The starting design was an 81-residue helical minibinder that laid its second and third helices against TsaE, a bacterial protein involved in making the tRNA modification threonylcarbamoyladenosine.

Target sequence: MKKEFELELDNLTILIDELKKIIEKENSVVILRGDLASGKTTLVKNYVKSLGLNDLVTSPTFSLQAIYSNHIFHYDVYNKTLNEFISLGMLEEFEKNGVHFVEWGDEKLEILLNDYGYRVILIEIEKKDNKRLYKINA

Starting binder sequence: MSLEERVDANIEAMLRVAVTEGLALGMDVDEVSRAFVKVARKYLFYVAEKEGLSEREIRRYIRKHVRILKKEFRRKKAEQQ

Computed backbone of the complex, before any changes:
């Protein structure tokens, strides 16, 4: 399934609603791709807010993982190779029930997760003037 | 026997072979898991074509049995030591 949305960063409701329909309560891994300041972390903030949660959302660039309300998992893999990520036991973290947002996940990680039977959703974010183009592949 | 019971039984047989051969070859749990997944996915896509499994069902079978495989492999590896 492929869908595109051109949205302002402060108005992501339609994107978040579509993402929730795609997830449909299945344990899912959402890979976020885009350049610096494209809006990857903002997407996670909007998702958390949409559930009525008050967690502080920041990218866990150095800690590798943040957990919000015990069922939303947030990763930043910018500084890690796939082998380093596996060596840290992160593949086992994806078995925890919930939604896993992975900033900077590459194609190798995407293939591996698909092979292991995880629901993988790719969101690519492009800057377009004062808006962002969101491309969902699921 | 239901489709689910038959699929589970066949994948469990593959799992037992993967664990036994992996231990004999000195493989680690990640190597064994990746080898197992390749075989299990091939079987599951075959079943989906013939008897109609959804993608969600295929994912569920894979995750379930990878969990079992890792537990069994680690247990048996510890018994060798």
């Amino acid at each position: 399934m492929k869908k595109e949305f051109e949205l302002e960063l402060d108005n992501l409701t339609i994107l978040i609603d579509e993402l929730k329909k795609i997830i449909e309560k299945e344990n899912s891994v959402v890979i976020l791709r885009g350049d610096l300041a494209s809006g990857k972390t903002t997407l996670v903030k909007n998702y958390v807010k949409s559930l009525g949660l008050n967690d502080l959302v920041t990218s866990p660039t150095f800690s590798l993982q943040a957990i919000y309300s015990n069922h939303i998992f947030h990763y930043d893999v910018y500084n890690k190779t796939l082998n380093e990520f596996i060596s840290l036991g992160m593949l086992e973290e994806f078995e925890k029930n919930g939604v896993h947002f992975v900033e900077w996940g590459d194609e190798k990680l995407e293939i591996l997760l698909n092979d292991y039977g995880y629901r993988v959703i790719l969101i690519e974010i492009e800057k377009k003037d004062n808006k962002r183009l969101y491309k969902i592949n699921a | 026997m239901s489709l689910e019971e038959r699929v589970d039984a066949n994948i469990e047989a593959m799992l037992r072979v993967a664990v036994t051969e992996g231990l004999a070859l000195g493989m680690d749990v990640d190597e064994v898991s990746r080898a197992f997944v390749k075989v299990a996915r091939k079987y599951l896509f075959y079943v989906a074509e013939k008897e109609g499994l959804s993608e969600r069902e295929i994912r569920r079978y894979i995750r379930k049995h990878v969990r079992i495989l890792k537990k069994e492999f680690r247990r048996k590896k510890a018994e060798q030591q």

All structures here were predicted, and every outcome was computed from their interfaces rather than measured.

The binder gathered S33, R34, I62 and V66 around target Y116, at the end of a helix. Beside them, binder V37 and R41 met target D115, while R59 and R63 lay along the following target stretch, G117 to R119. Further out, binder arginines faced target glutamates: R56 and R59 paired with E26, R67 rested against E95, and R74 paired with E92. This design was the first reference, to be replaced only by a variant that fared better.

Round 1 tried R41→H/R56→Y. In helix 2, R41 had formed a salt bridge with target D115 and a hydrogen bond to the backbone of target N114; in helix 3, R56 had paired with target E26. The predicted effect was negative, and the variant could not be placed reliably on the target. Removing positive charge opposite acidic residues may have contributed, but the two substitutions could not be judged separately.

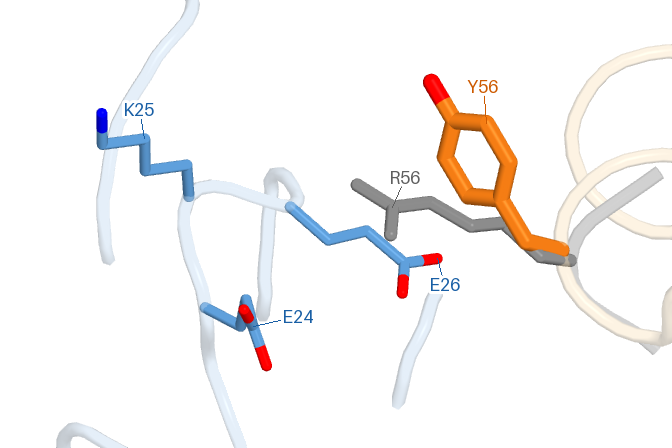
R56→Y near target E24, K25 and E26, with the old side chain gray, the new one orange and the target's residues blue. Dashes in these pictures mark polar contacts in a single prediction; the discussion ignores those that don't recur across predictions.

Round 2 combined M1→E/R56→A, changing a terminal residue with no lasting target contact and the partner of target E26. The prediction was essentially unchanged, so the reference stayed. Neither new residue engaged the target, while binder R67 went from resting against target E95 to pairing with its charge. The R56 salt bridge appeared dispensable.

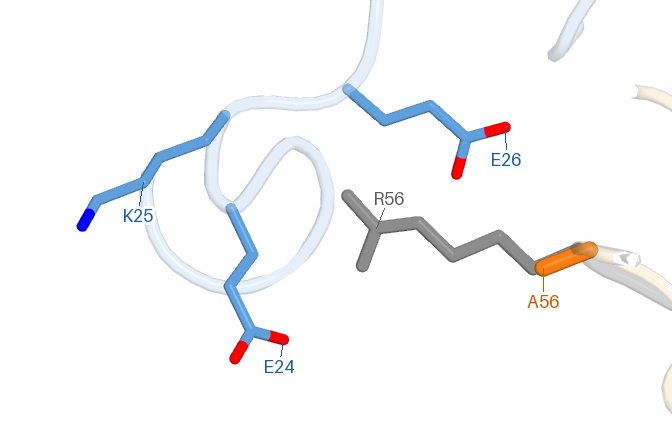
R56→A beside target E24, K25 and E26.

In round 3, R63→F/V66→M altered the middle of helix 3. R63 had lain against target G117 and Y118, hydrogen bonding to the glycine backbone, and V66 had touched target Y116. The pair was expected to hurt, and no dependable binding mode emerged. Phenylalanine cannot supply that hydrogen bond, and methionine may have been too long for the space valine filled.

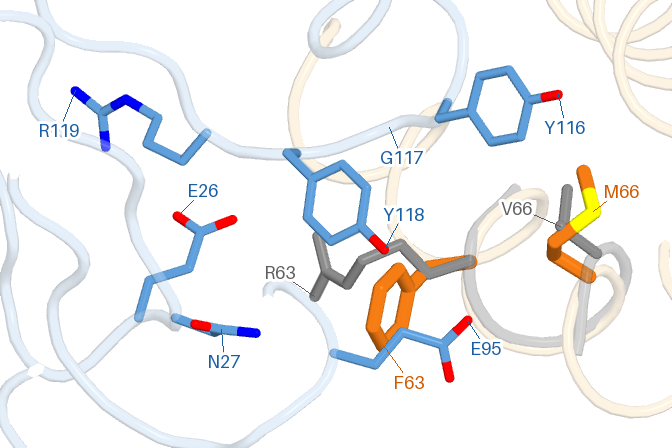
R63→F/V66→M laid onto the earlier pose, with target E26, N27, E95, Y116, G117, Y118 and R119.

Round 4 introduced R41→E/K70→Y, replacing the partner of target D115 and a helix 3 lysine that only grazed target E92 and Y116. The predicted effect was negative, with the binder's position left uncertain. A glutamate facing the target's aspartate would plausibly be repelled, although the tyrosine's share could not be read from this pair.

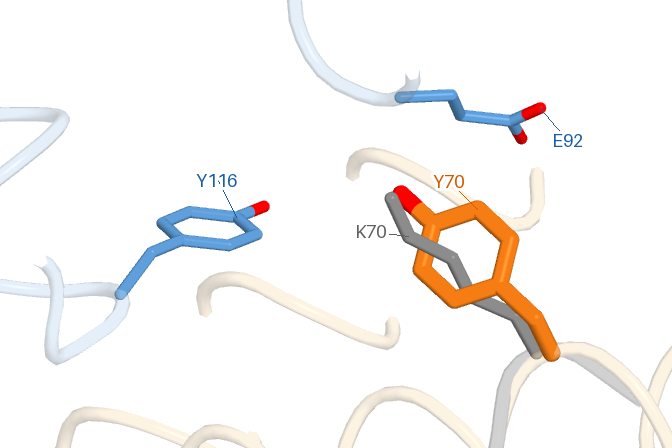
K70→Y superimposed on the earlier pose, near target E92 and Y116.

Round 5 made R41→H/V66→W, at positions that had contacted target N114 and D115, and target Y116, respectively. This was expected to hurt, and it yielded no convincing complex. Histidine is shorter than arginine and mostly uncharged, while tryptophan may have crowded the target's tyrosine; either could have mattered.

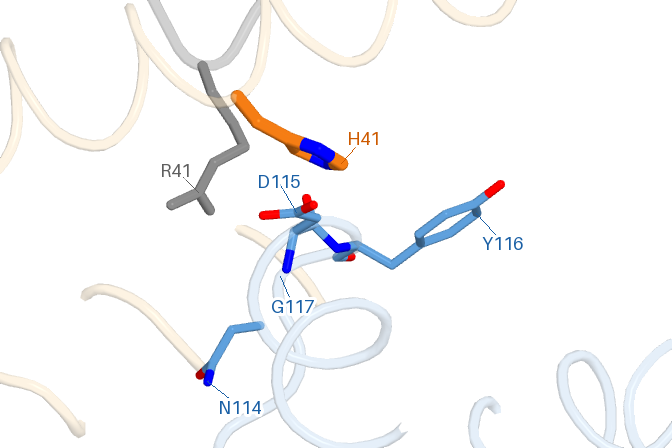
R41→H laid onto the earlier pose, with target N114, D115, Y116 and G117.

Round 6 tested R41→Q alone, again replacing the arginine that held target N114 and D115. The predicted effect was neutral, and the substitution was not kept. Glutamine only brushed those residues, and packing was lost between binder R34 and target Y116 and between binder R67 and target E95. The R41 salt bridge thus seemed inessential in the starting design, so its loss alone probably did not explain the earlier setbacks.

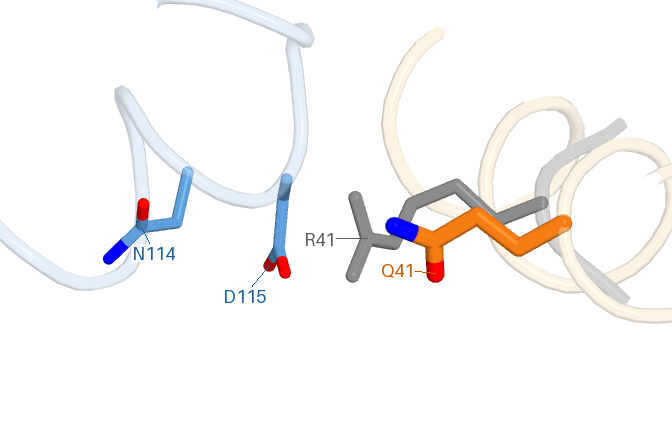
R41→Q next to target N114 and D115.

In round 7 the substitution was R59→D. This helix 3 arginine had paired with target E26 and lain against target G117 and R119, despite the latter's like charge. The change was expected to hurt, and the binder found no well-defined position. Aspartate might have suited target R119, but repulsion from target E26 and a shorter reach probably outweighed any benefit.

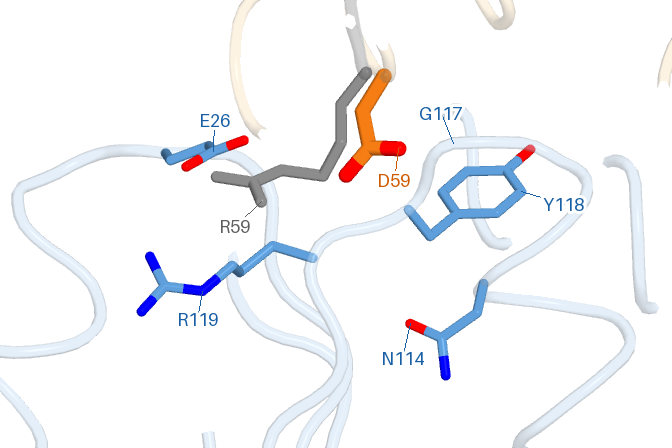
R59→D overlaid on the earlier pose, with target E26, N114, G117, Y118 and R119.

Round 8 made the conservative exchange R34→K in helix 2, where arginine had leaned on target Y116. It made little difference to the prediction and was not carried forward. Lysine merely skimmed target L112 and Y116, while binder R67 exchanged its packing against target E95 for a salt bridge. Arginine's guanidinium group apparently offered nothing special at position 34.

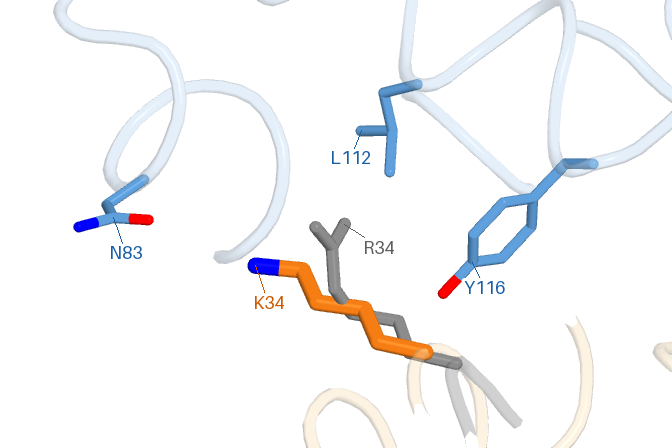
R34→K with target N83, L112 and Y116.

Round 9 brought R41→M/R59→Y, replacing the arginines paired with target D115 and E26. The predicted effect was negative, and no arrangement of the complex could be trusted. Since position 41 had tolerated glutamine, the loss of R59 was a reasonable suspect, though methionine was never tested alone.

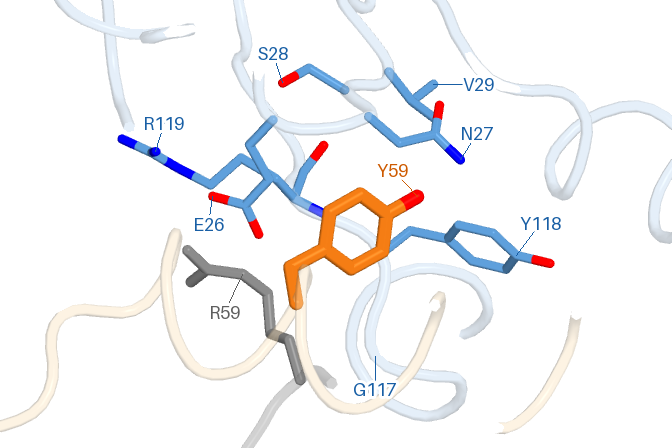
R59→Y laid onto the earlier pose, with target E26, N27, S28, V29, G117, Y118 and R119.

Round 10 tried V37→R, at a helix 2 position that sat against target D115. The substitution was expected to hurt, leaving the binder without a reliable placement. An arginine near an aspartate looks attractive on paper, but the helix probably approached too closely here to accommodate so long a side chain.

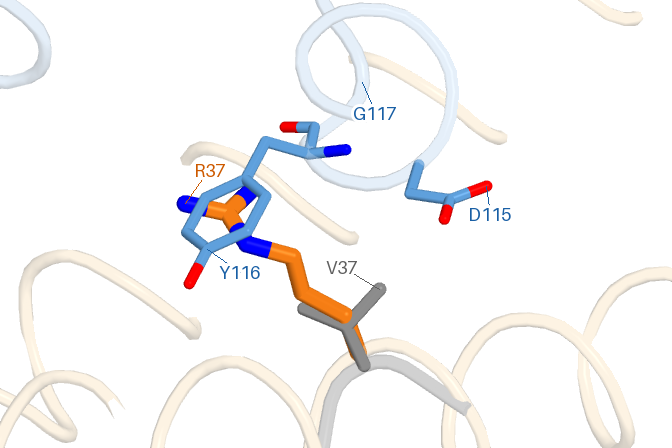
V37→R superimposed on the earlier pose, beside target D115, Y116 and G117.

Round 11 returned to an arginine lying on target Y116, with R34→M. The predicted effect was positive, and this variant became the reference. Methionine kept the packing against the tyrosine, and binder R67 gained a salt bridge with target E95. Given that lysine had changed little, the site seemed to prefer an uncharged, flexible side chain able to settle against an aromatic ring.

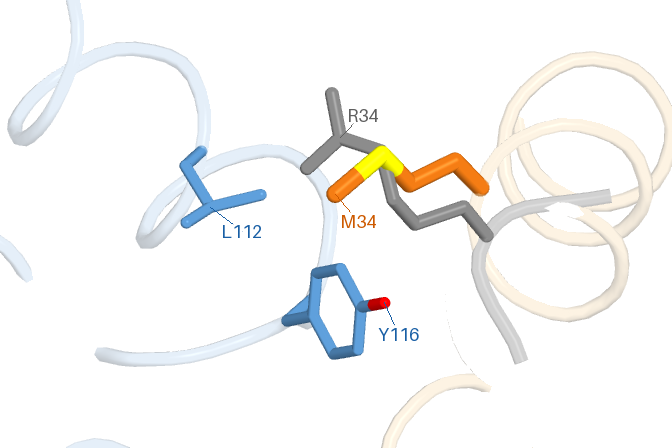
R34→M beside target L112 and Y116.

Round 12 added D30→N/H65→F. In helix 2, D30 had made only glancing contact with target I86 and Y116; in helix 3, H65 had no consistent target partner. The pair was expected to help, and both were carried forward. N30 settled against target I86, and binder S33 gained a hydrogen bond to target Y116, while F65 stayed out of the interface. A neutral amide is probably easier to place against isoleucine than a carboxylate, but an indirect contribution from F65 could not be excluded.

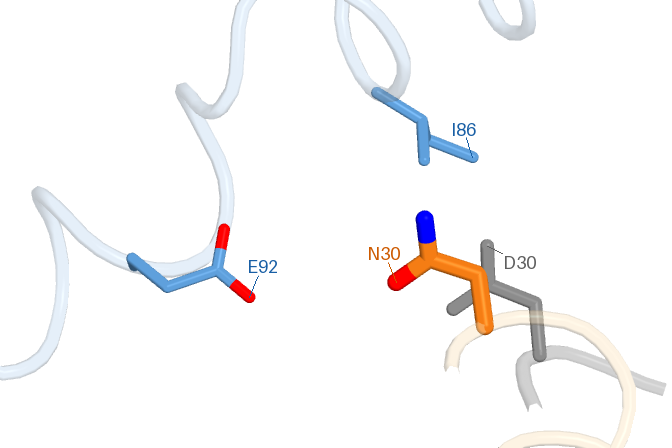
D30→N near target I86 and E92.

Round 13 changed neighbours in helix 3, K70→Y/K71→E. In the current reference K70 formed a salt bridge with target E92, whereas K71 made no lasting contact. The predicted effect was strongly positive, giving a new reference. Y70 lay against target E92 and E95, and E71 remained uninvolved. Binder R63 gained a salt bridge with target E95 and hydrogen bonds to target Y118 and the Y116 backbone, although binder R41 lost its bond to the target N114 backbone. The ring may have seated the helix so that R63 could engage more fully, with E71 perhaps acting indirectly. The same tyrosine had appeared in round 4, where R41→E or the different background may have masked its value.

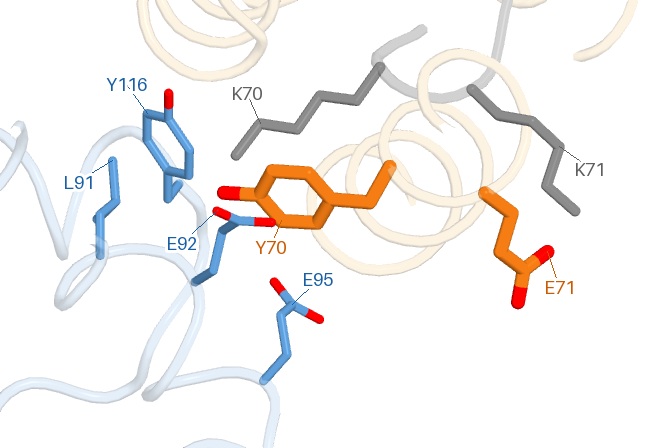
K70→Y/K71→E with target L91, E92, E95 and Y116.

Round 14 tried V37→L/R41→N. V37 now touched both D115 and Y116 of the target, and R41 still paired with that aspartate. The combination was expected to hurt badly, and no credible complex was modelled. As with arginine in round 10, a larger residue at position 37 may not have fitted, while asparagine also removed the charge at position 41.

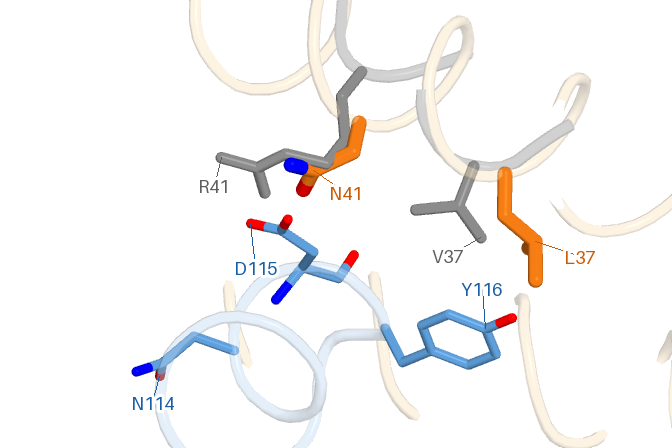
V37→L/R41→N laid onto the earlier pose, with target N114, D115 and Y116.

In round 15, M34→L/I62→W changed residues flanking target Y116. M34 had packed against target L112 and Y116, its backbone hydrogen bonding to the tyrosine, and I62 had covered target Y116 and G117. A large negative effect was predicted, with no settled position for the binder. Tryptophan was plausibly too bulky so near the target backbone, and branched leucine may have adapted less well than methionine.

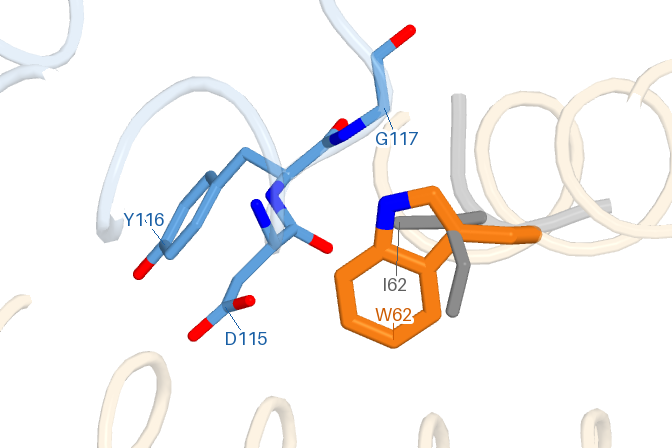
I62→W overlaid on the earlier pose, near target D115, Y116 and G117.

Round 16 made R41→K/Y70→L, replacing the partner of target D115 and the ring lying on target E92 and E95. This was expected to hurt considerably. The binder shifted, leaving K41 just within reach of target D115 and L70 grazing target I86 and L91. Binder M34 lost its contact with target L112 and its hydrogen bond to target Y116, and binder R63 switched its hydrogen bond from the target's Y116 backbone to that of G117. Leucine may have been unable to hold the seating that tyrosine supported, though the lysine could also have contributed.

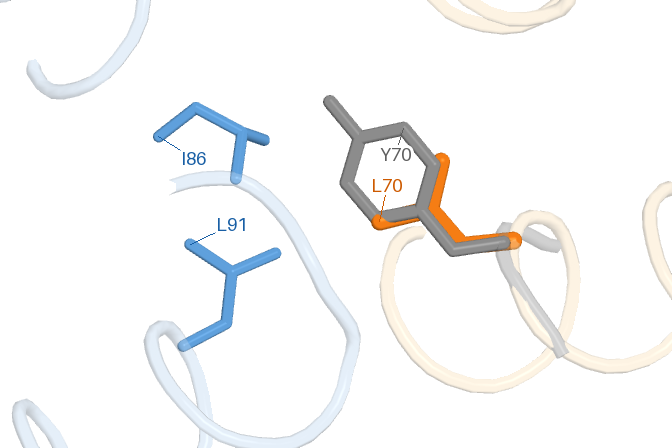
Y70→L with the old binder laid onto the new pose, beside target I86 and L91.

Round 17 paired N30→I/I62→Y. N30 had rested on target I86 and hydrogen bonded to its backbone, while I62 had lain over target Y116 and G117. The predicted effect was strongly negative, and the binding mode became uncertain. Isoleucine's side chain cannot make the amide's hydrogen bond, and an aromatic residue at position 62 may again have caused crowding.

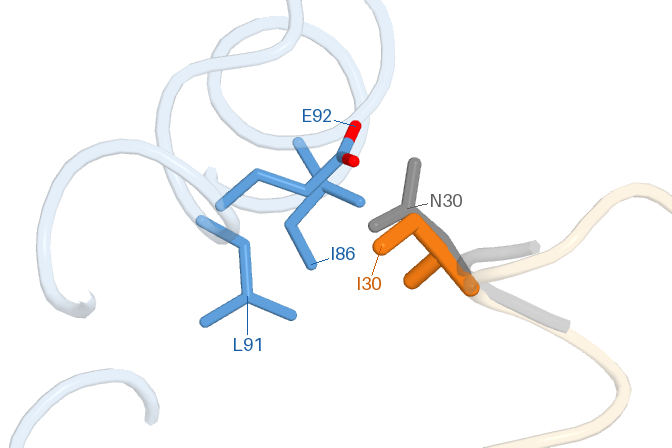
N30→I superimposed on the earlier pose, with target I86, L91 and E92.

Round 18 tried R41→K/Y70→K, changing the arginine at target D115 and returning the tyrosine on target E92 and E95 to its original lysine. The pair was expected to hurt substantially. K41 preserved the packing and salt bridge with target D115, K70 paired with target E92, and binder R56 gained contact with target E26. Binder R63, however, lost its hydrogen bonds to target Y118 and the Y116 backbone. With E71 still present, this suggested that the tyrosine supported those bonds, although the accompanying R41→K prevented a clean assignment.

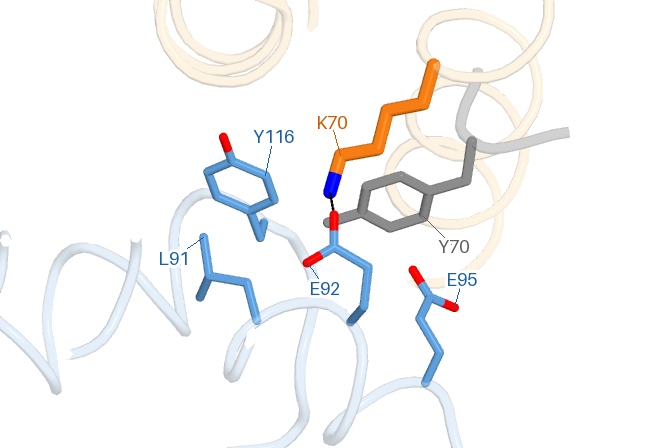
Y70→K near target L91, E92, E95 and Y116.

The best design overall was the reference from round 13, carrying D30→N/R34→M/H65→F/K70→Y/K71→E. Its predicted interface was confidently modelled and far better than that of the start.

Final binder sequence: MSLEERVDANIEAMLRVAVTEGLALGMDVNEVSMAFVKVARKYLFYVAEKEGLSEREIRRYIRKFVRILYEEFRRKKAEQQ

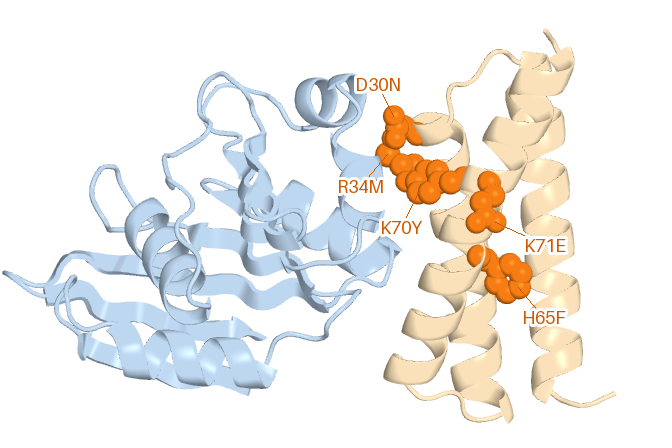
The whole final complex, with the target pale blue, the binder pale orange and the side chains that differ from the start as orange spheres.

Taken together, the predictions favored a snug, largely nonpolar cradle for target Y116, built from binder M34, V37, I62 and V66, with S33 supplying a hydrogen bond. Methionine at position 34 was the only substitution predicted to help on its own. Beside the cradle, the favored designs had a neutral amide at position 30 against target I86 and a tyrosine at position 70 across target E92 and E95, each introduced with a partner outside the interface. Binder arginines served the acidic surroundings: in the final model R41 paired with target D115, R59 with target E24, R63 and R67 with target E95, and R74 with target E92. R63 also tied helix 3 to target Y116 and Y118 through hydrogen bonds.

The predictions disfavored arginine at position 37 and aspartate at position 59. On the less direct evidence of paired substitutions, they also argued against extra bulk at positions 37, 62 and 66, an acid at position 41, and giving up N30, R63 or Y70. Salt bridges alone were a poor guide, since those of R41 and R56 could each be removed from the starting design with little predicted effect. What the models seemed to reward most was close packing and hydrogen bonding around target Y116, with complementary charge at the edges.